Substitutions in a nanobody directed at a polymerase nucleotidyl transferase domain-containing protein

Target, the polymerase nucleotidyl transferase domain-containing protein: MAKRKVKAAVEFLERCLREGGVTPSKIILFGSQAKGKATKESDIDVVIISEDFRNKDILERAAMTKDAEIRTLKKFMIPLDIITLTPEENNTSLIAAYAKMPGPSLSNKPSD

Starting nanobody, numbered sequentially along the chain: QVQLVESGGGLVQAGGSLRLSCGASGTGFVIIDMGWYRQASGKQRELVASIDIDGSTEYADSVKGRFTISRDNAKNTVYLQMNSLKPEDTAVYYCKAWLYGDDVWISYWGQGTQVTVSS

The predicted pose of the binder on its target:
Amino acid sequence: MAKRKVKAAVEFLERCLREGGVTPSKIILFGSQAKGKATKESDIDVVIISEDFRNKDILERAAMTKDAEIRTLKKFMIPLDIITLTPEENNTSLIAAYAKMPGPSLSNKPSD
Amino acid sequence: QVQLVESGGGLVQAGGSLRLSCGASGTGFVIIDMGWYRQASGKQRELVASIDIDGSTEYADSVKGRFTISRDNAKNTVYLQMNSLKPEDTAVYYCKAWLYGDDVWISYWGQGTQVTVSS
Repeated sequence: MAKRKVKAAVEFLERCLREGGVTPSKIILFGSQAKGKATKESDIDVVIISEDFRNKDILERAAMTKDAEIRTLKKFMIPLDIITLTPEENNTSLIAAYAKMPGPSLSNKPSD
Repeated sequence: QVQLVESGGGLVQAGGSLRLSCGASGTGFVIIDMGWYRQASGKQRELVASIDIDGSTEYADSVKGRFTISRDNAKNTVYLQMNSLKPEDTAVYYCKAWLYGDDVWISYWGQGTQVTVSS
């Protein structure tokens, strides 16, 4: 039922990213919002896939997405949990692993 | 992995017609919602037409009566029939879809196809 608001938030996030010079090829919504099991405390879990992240470290990528994240939070009042990947880093198995992890302290580093 | 593939663009004289296709390839993902967007040189990307899984459609005012969006769910494909084309319709046309499968949603943009309408 909250899927329409969450989709609107993701679409707004994408528009803000483009205005800031980041062009996503796709955005993957995963986690409780994607499974229809979200509570009012649930974050929006997304992976942003873009060629613009090539040769950018994690701090640079965070800076590239920060304004879009803040604007989306202010408009929709739902926190985002953002993972940034290049198309080459995109791995369906990795995304599925994020979607299935119940862990309490999930890092945005794909080391596990 | 799923890919969105656009086709059907090209060069056409004013008053002519083109039909764009956007199909999802790969396994396990279904197009739920689809929109055609266009971006003319130096302008922002704008919605042209959209269709949801129930077949409900929306159109930009500038294309109403000239463009028709439709879907073929068996082929996982959405079409944009563009009639009575004008030079102002010249743009790169992008399909953008919400896909669902394997407990995730994907907001996916196609690569774009150029439509050029000459006078």

Every structure and binding outcome described here is a computational prediction rather than a measurement.

Mutant 1. D103N and Y108F alter the binder's CDR3, where D103 lies against target K35 and Y108 against target K26. After these substitutions, the binder is predicted to lose affinity relative to the starting sequence. Both contacts persist, but binder K96 moves its salt bridge from target E11 to E14, and framework W109 loses a backbone hydrogen bond to target S25. Removing a negative charge beside a lysine may contribute, although neither substitution is isolated.

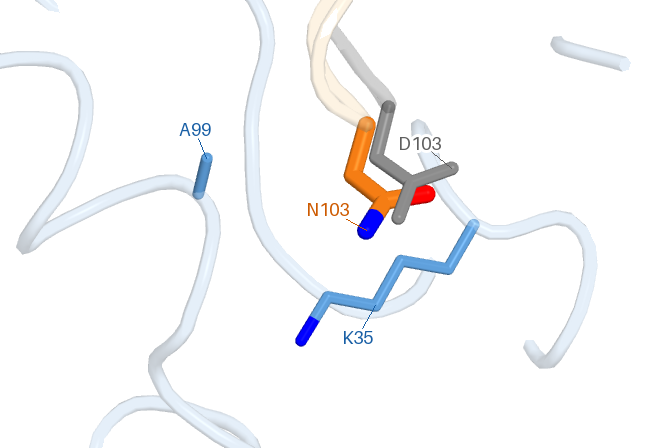
D103N near target K35 and A99, with the old side chain in gray, the new one in orange and target residues in blue. Throughout, dashed lines are the polar contacts of just the one model drawn; the text counts only contacts that most of the models share.

Mutant 2. V104L and I106V change CDR3 residues that rest on a target strand, V104 against I28 and the adjoining F30, and I106 against K26 and I28. Carrying both, the binder is expected to attach about as firmly as before. The new side chains keep the same partners, suggesting some tolerance for similar aliphatic residues. The parent sequence remains the starting one.

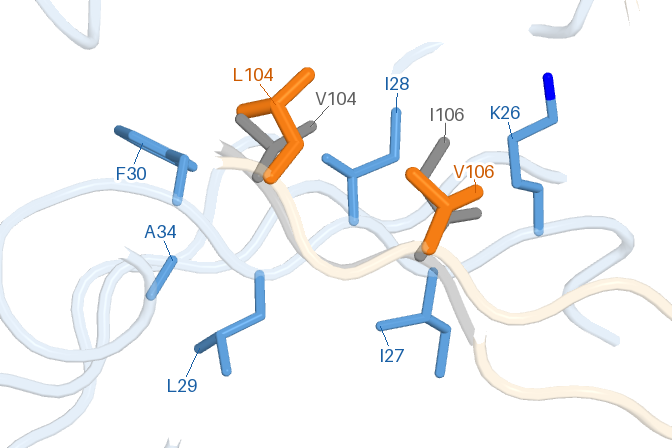
V104L and I106V beside target K26, I28 and F30.

Mutant 3. D33W replaces a CDR1 aspartate that forms a salt bridge with K7 on a target helix. For this mutant, predicted affinity declines sharply. The tryptophan lies against K7 but cannot pair with its charge, so the lost salt bridge is a likely cause, perhaps compounded by the added bulk.

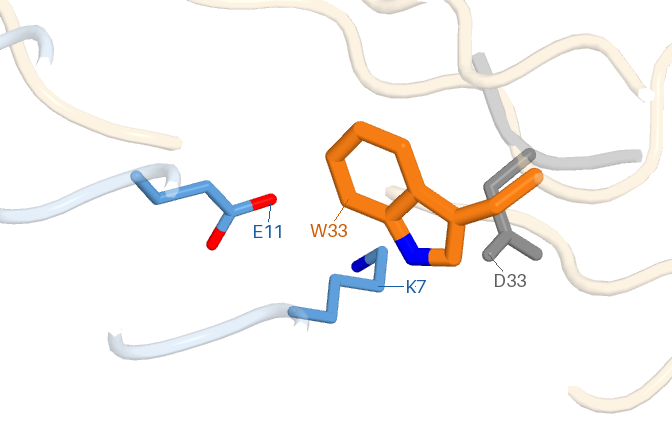
D33W with target K7 and E11.

Mutant 4. Y100F and I106V affect CDR3, where Y100 grazes target A34 and I106 contacts target K26 and I28. After these substitutions, the model shows a large loss in affinity relative to the parent sequence. Both positions keep their contacts, while binder W109 loses its backbone bond to S25. Since I106V is tolerated in mutant 2, suspicion falls on the missing tyrosine hydroxyl, though the contacts do not explain so large an effect.

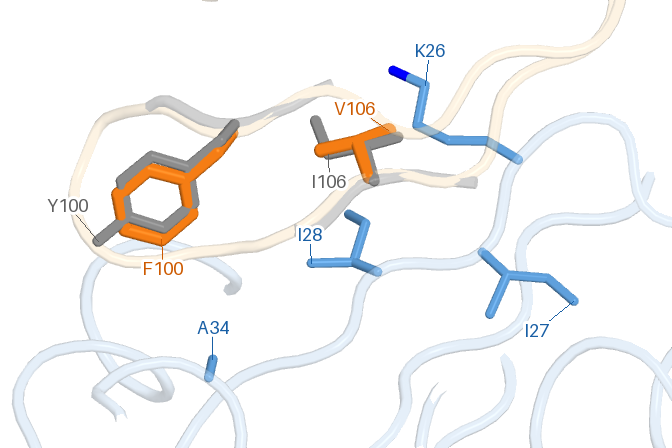
Y100F and I106V with target K26, I28 and A34.

Mutant 5. K96S and Y108L replace CDR3 residues that respectively form a salt bridge with target E11 and lie against target K26. Carrying them, the binder is predicted to attach more firmly. S96 makes no lasting target contact, L108 still meets K26, and binder W98 loses its hold on E11. However, binder R45 now rests on target R18, W109 rests on S25, and W105 hydrogen-bonds to the backbone of A34. The smaller side chains may let the binder seat better, though their contributions cannot be separated. Both enter the parent sequence.

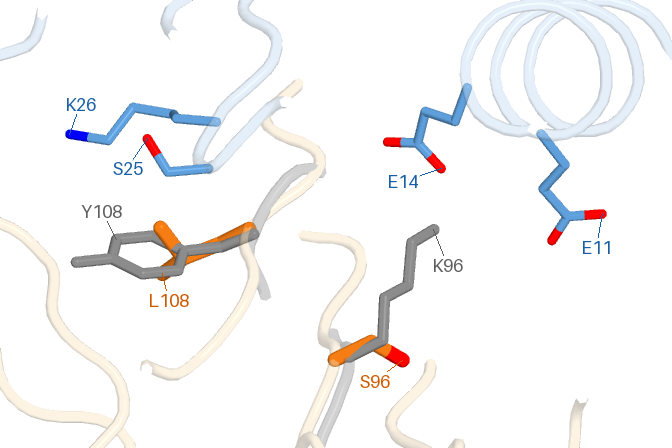
K96S and Y108L with target E11, E14, S25 and K26.

Mutant 6. D33Y and D103S remove the binder aspartates that pair with target K7 and lean on target K35. For this mutant, computed affinity falls steeply. No reliable binding arrangement emerges, so new contacts cannot be assigned. Losing the K7 salt bridge, as in mutant 3, is a plausible cause.

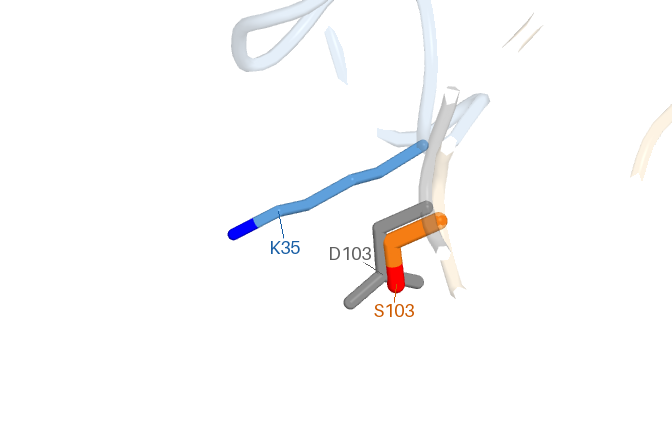
D103S near target K35, with the mutant superimposed on the parent's pose.

Mutant 7. D33W and D103M place large, uncharged side chains at the same binder positions, next to target K7 and K35. After these substitutions, the binder is predicted to show a large loss in affinity. Its position on the target is again uncertain. D33W is damaging by itself, so little can be inferred about the methionine.

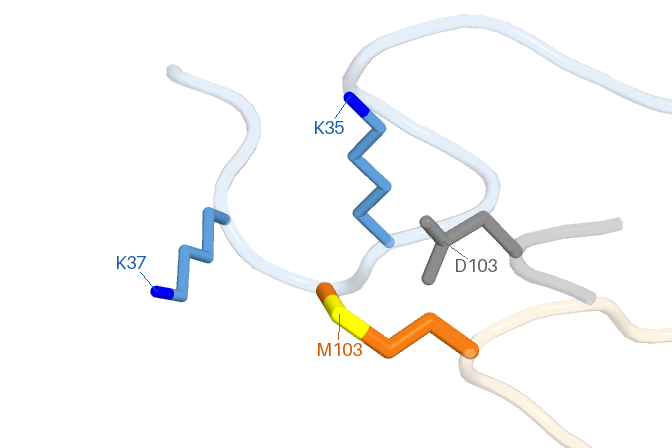
D103M near target K35 and K37, with the mutant superimposed on the parent's pose.

Mutant 8. I106S and S107A change adjacent CDR3 residues. I106 covers target K26 and I28, while in the current parent S107 hydrogen-bonds to target E14 and, through its backbone, to I27. Carrying the pair, the binder is expected to attach far less firmly. A107 keeps the backbone bond but cannot bond to E14, which pairs with binder R45 instead, and binder D103 leaves K35. S106 retains its neighbors but offers little nonpolar surface. Either substitution could account for the decline.

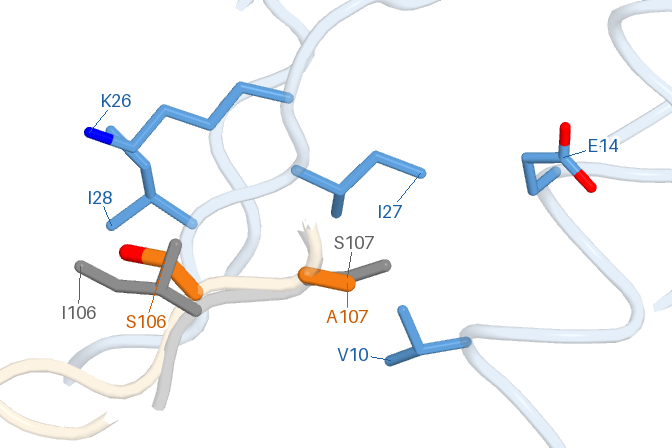
I106S and S107A with target E14, K26, I27 and I28.

Mutant 9. Y100V and D103W replace the CDR3 residues that brush target A34 and contact target K35. For this mutant, predicted affinity drops substantially. V100 has no stable partner, and W103 lies against K35. Losing a polar group at 100 or the charge at 103 may matter, but these small contact changes do not settle the cause.

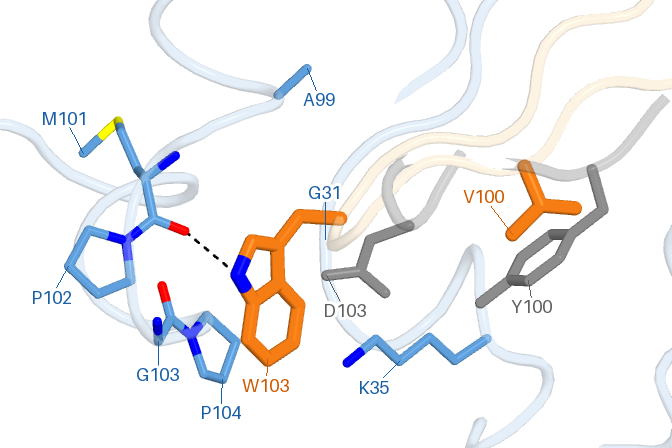
Y100V and D103W with target residues including G31, K35 and A99.

Mutant 10. I106W enlarges the binder side chain that sits on target K26 and I28. After this substitution, the model indicates a large loss in affinity relative to the parent sequence. The complex cannot be placed with confidence. The indole is probably too bulky for a site where CDR3 must approach the target strand closely enough to pair backbones.

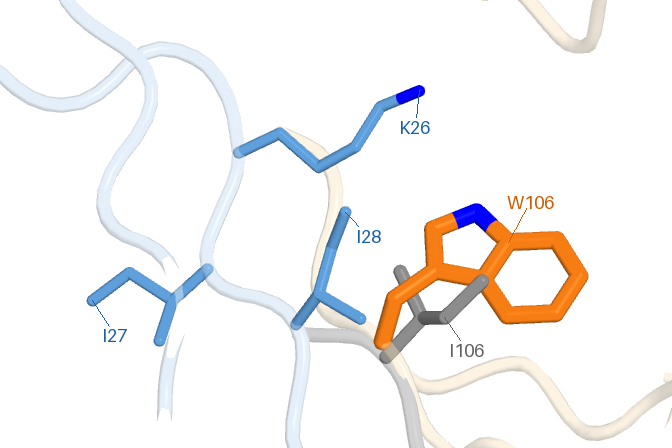
I106W beside target K26, I27 and I28.

Mutant 11. Y100L and L108M alter the binder's light contact with target A34 and its packing against target K26. Carrying both, the binder is predicted to attach much less firmly. M108 still meets K26, but L100 has no steady partner and binder S107 loses its hydrogen bond to E14. That loss may contribute, as may another nonpolar residue at 100.

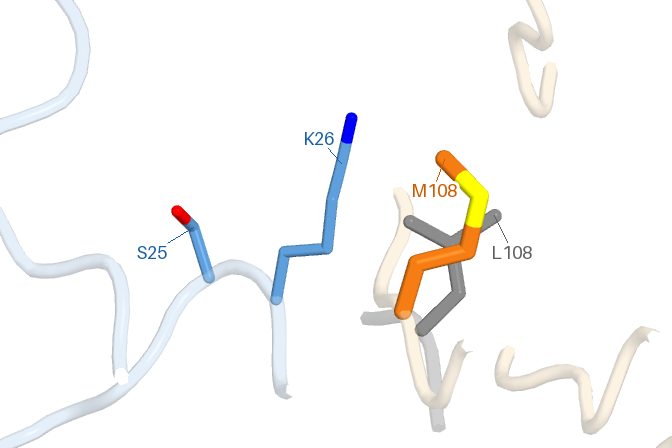
L108M with target S25 and K26.

Mutant 12. D103Y and S107V replace the binder residues whose side chains contact target K35 and hydrogen-bond to target E14. For this mutant, computed affinity declines. Y103 only skims target K35 and A99, and V107 keeps just the backbone bond to I27. Binder W105 shifts from target K3 toward M1 and A2, and W109 loses its backbone bond to S25. Both new residues seem less suited to their charged neighbors.

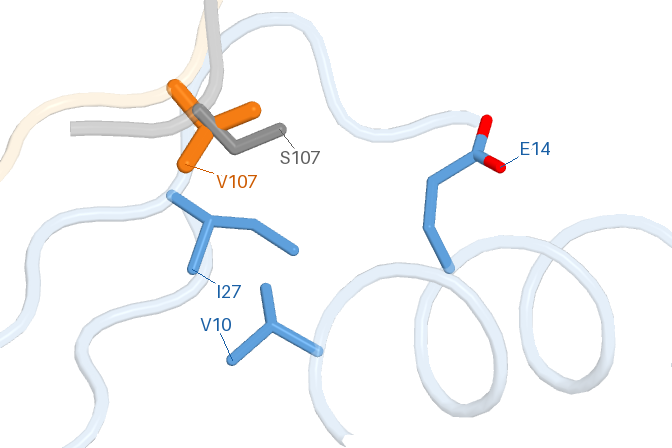
S107V with target V10, E14 and I27.

Mutant 13. W98L shrinks a CDR3 residue that spans target K7, V10 and L29. After this substitution, the binder is predicted to show near parity in affinity with the parent sequence. L98 reaches only K7, but binder W105 gains contact with target V6 and binder I32 with target K3, which may compensate. The substitution is not carried forward.

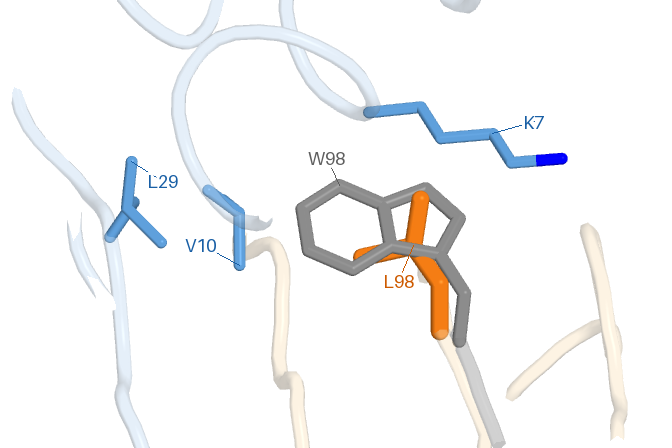
W98L with target K7, V10 and L29.

Mutant 14. Y100P and S107G replace the CDR3 residues that lightly touch target A34 and bond to target E14 and I27. Carrying them, the binder is expected to attach far less firmly. Its pose shifts: G107 keeps only the I27 backbone bond, P100 makes no stable contact, and binder Y37 meets target E11 while contacts with K3, R18 and the S25 backbone are lost. Proline restricts a backbone and glycine loosens it, so either may distort the loop.

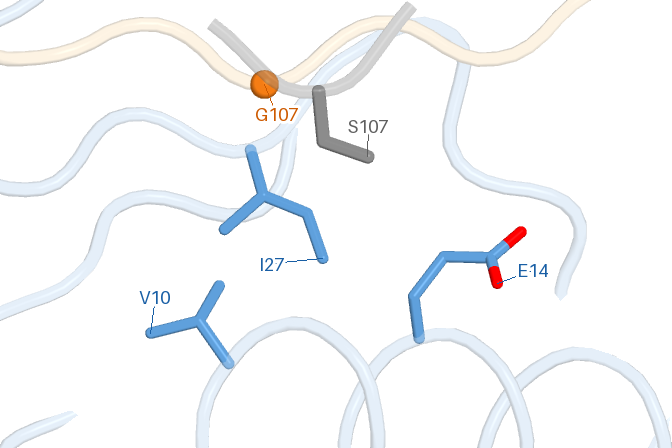
S107G with target V10, E14 and I27.

Mutant 15. D33Y and I106F introduce aromatic rings where the binder pairs with target K7 and covers target K26 and I28. For this mutant, predicted affinity falls sharply. No dependable model of the complex results. Each substitution resembles one that is harmful alone, in mutants 3 and 10, so lost charge and crowding may both contribute.

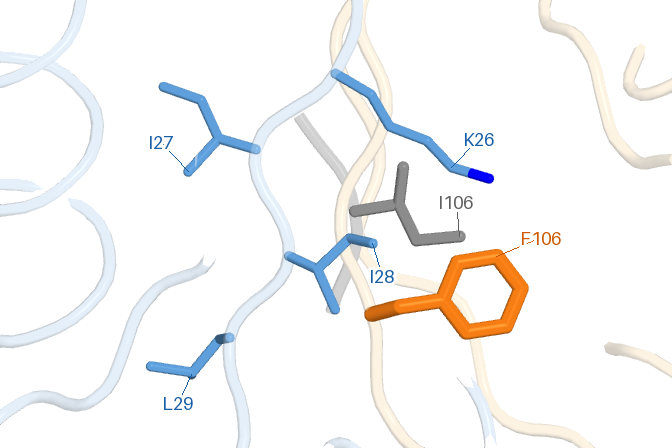
I106F beside target K26, I27, I28 and L29.

Mutant 16. Y100H changes the CDR3 tyrosine that grazes target A34. After this substitution, the binder is predicted to gain affinity over the parent sequence. H100 also touches A34 only lightly, and binder W109 gains contact with target R18. The local contacts do not explain the gain, but a preference for polar residues would fit the losses in mutants with F, V, L or P here. H100 joins the parent sequence.

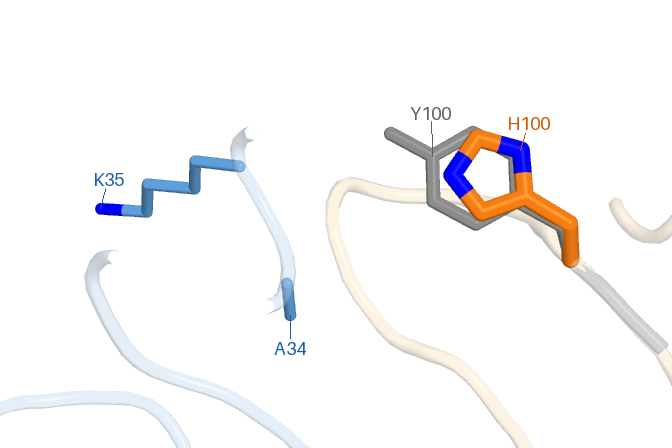
Y100H near target A34 and K35.

Mutant 17. L108M, now on its own, replaces the binder leucine that lies against target K26. Carrying it, the binder is expected to attach less firmly. M108 keeps that contact, but neighboring S107 and W109 lose their hydrogen bonds to target E14, and W109 leaves R18. The S107 bond also disappears in mutant 11, suggesting that leucine positions this stretch better than the more flexible methionine.

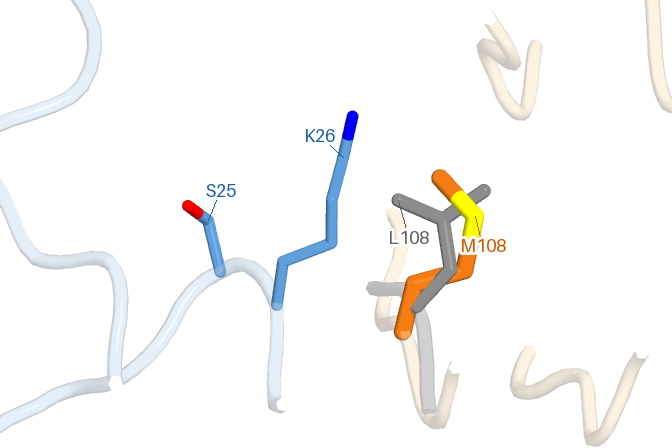
L108M with target S25 and K26.

Mutant 18. H100E and S107R put charges into CDR3, where H100 brushes target A34 and S107 bonds to target E14 and the I27 backbone. For this mutant, predicted affinity improves. E100 forms a salt bridge with target K3, while R107 lies along target E11 and E14, forms salt bridges with both and keeps the backbone bond. Binder W98 regains its hydrogen bond to E11 and W105 reaches V6, although V104 leaves F30 and I106 leaves I28. Charge complementarity probably drives the gain, but neither substitution is tested alone. Both are retained.

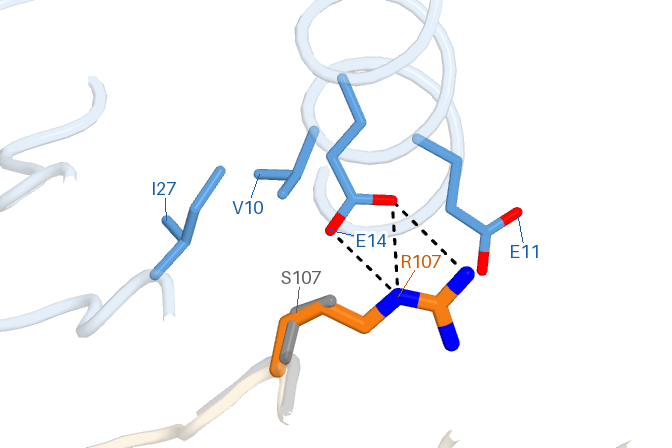
S107R with target V10, E11, E14 and I27.

Mutant 18 is the best design overall. It differs from the start by K96S, Y100E, S107R and Y108L, has a confidently modelled interface and is predicted to bind far better.

Final sequence: QVQLVESGGGLVQAGGSLRLSCGASGTGFVIIDMGWYRQASGKQRELVASIDIDGSTEYADSVKGRFTISRDNAKNTVYLQMNSLKPEDTAVYYCSAWLEGDDVWIRLWGQGTQVTVSS

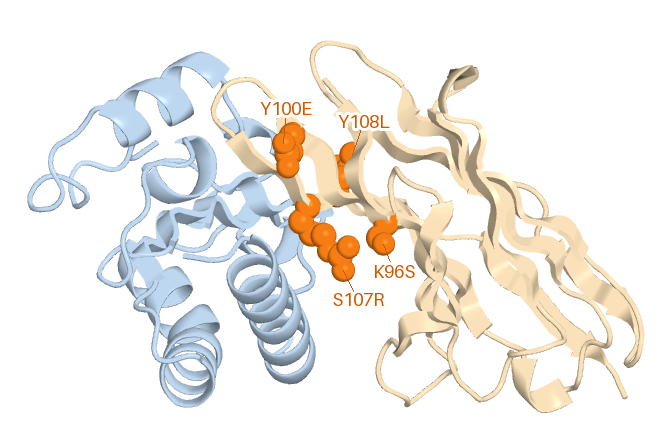
The final complex, with the target in pale blue, the binder in pale orange and side chains that differ from the start as orange spheres.

The predictions favor a binder that runs along the edge of the target's strand, with backbone bonds from binder residues 105, 107 and 109 to target L29, I27 and S25. W105 also covers target K3, V6, L29 and A34, and W109 engages E14, although neither tryptophan is varied here. Beside target K26, the models prefer a medium aliphatic residue at binder position 106 and leucine at 108. Position 104 appears to accept valine or leucine, and 98 tryptophan or leucine.

On the neighboring helix, the predictions favor matched charges: binder D33 against target K7, and E100 and R107, introduced together, against K3 and the E11 and E14 pair. Aspartate is the safest choice at binder position 103, near target K35, though it is only ever replaced alongside another residue. The original salt bridge from binder K96 appears dispensable.

The models disfavor aromatic residues at binder positions 33 and 106 and methionine at 108. With less certainty, because the evidence comes from paired substitutions, they also argue against nonpolar residues at 100, serine at 106 and residues at 107 that cannot bond to target E14.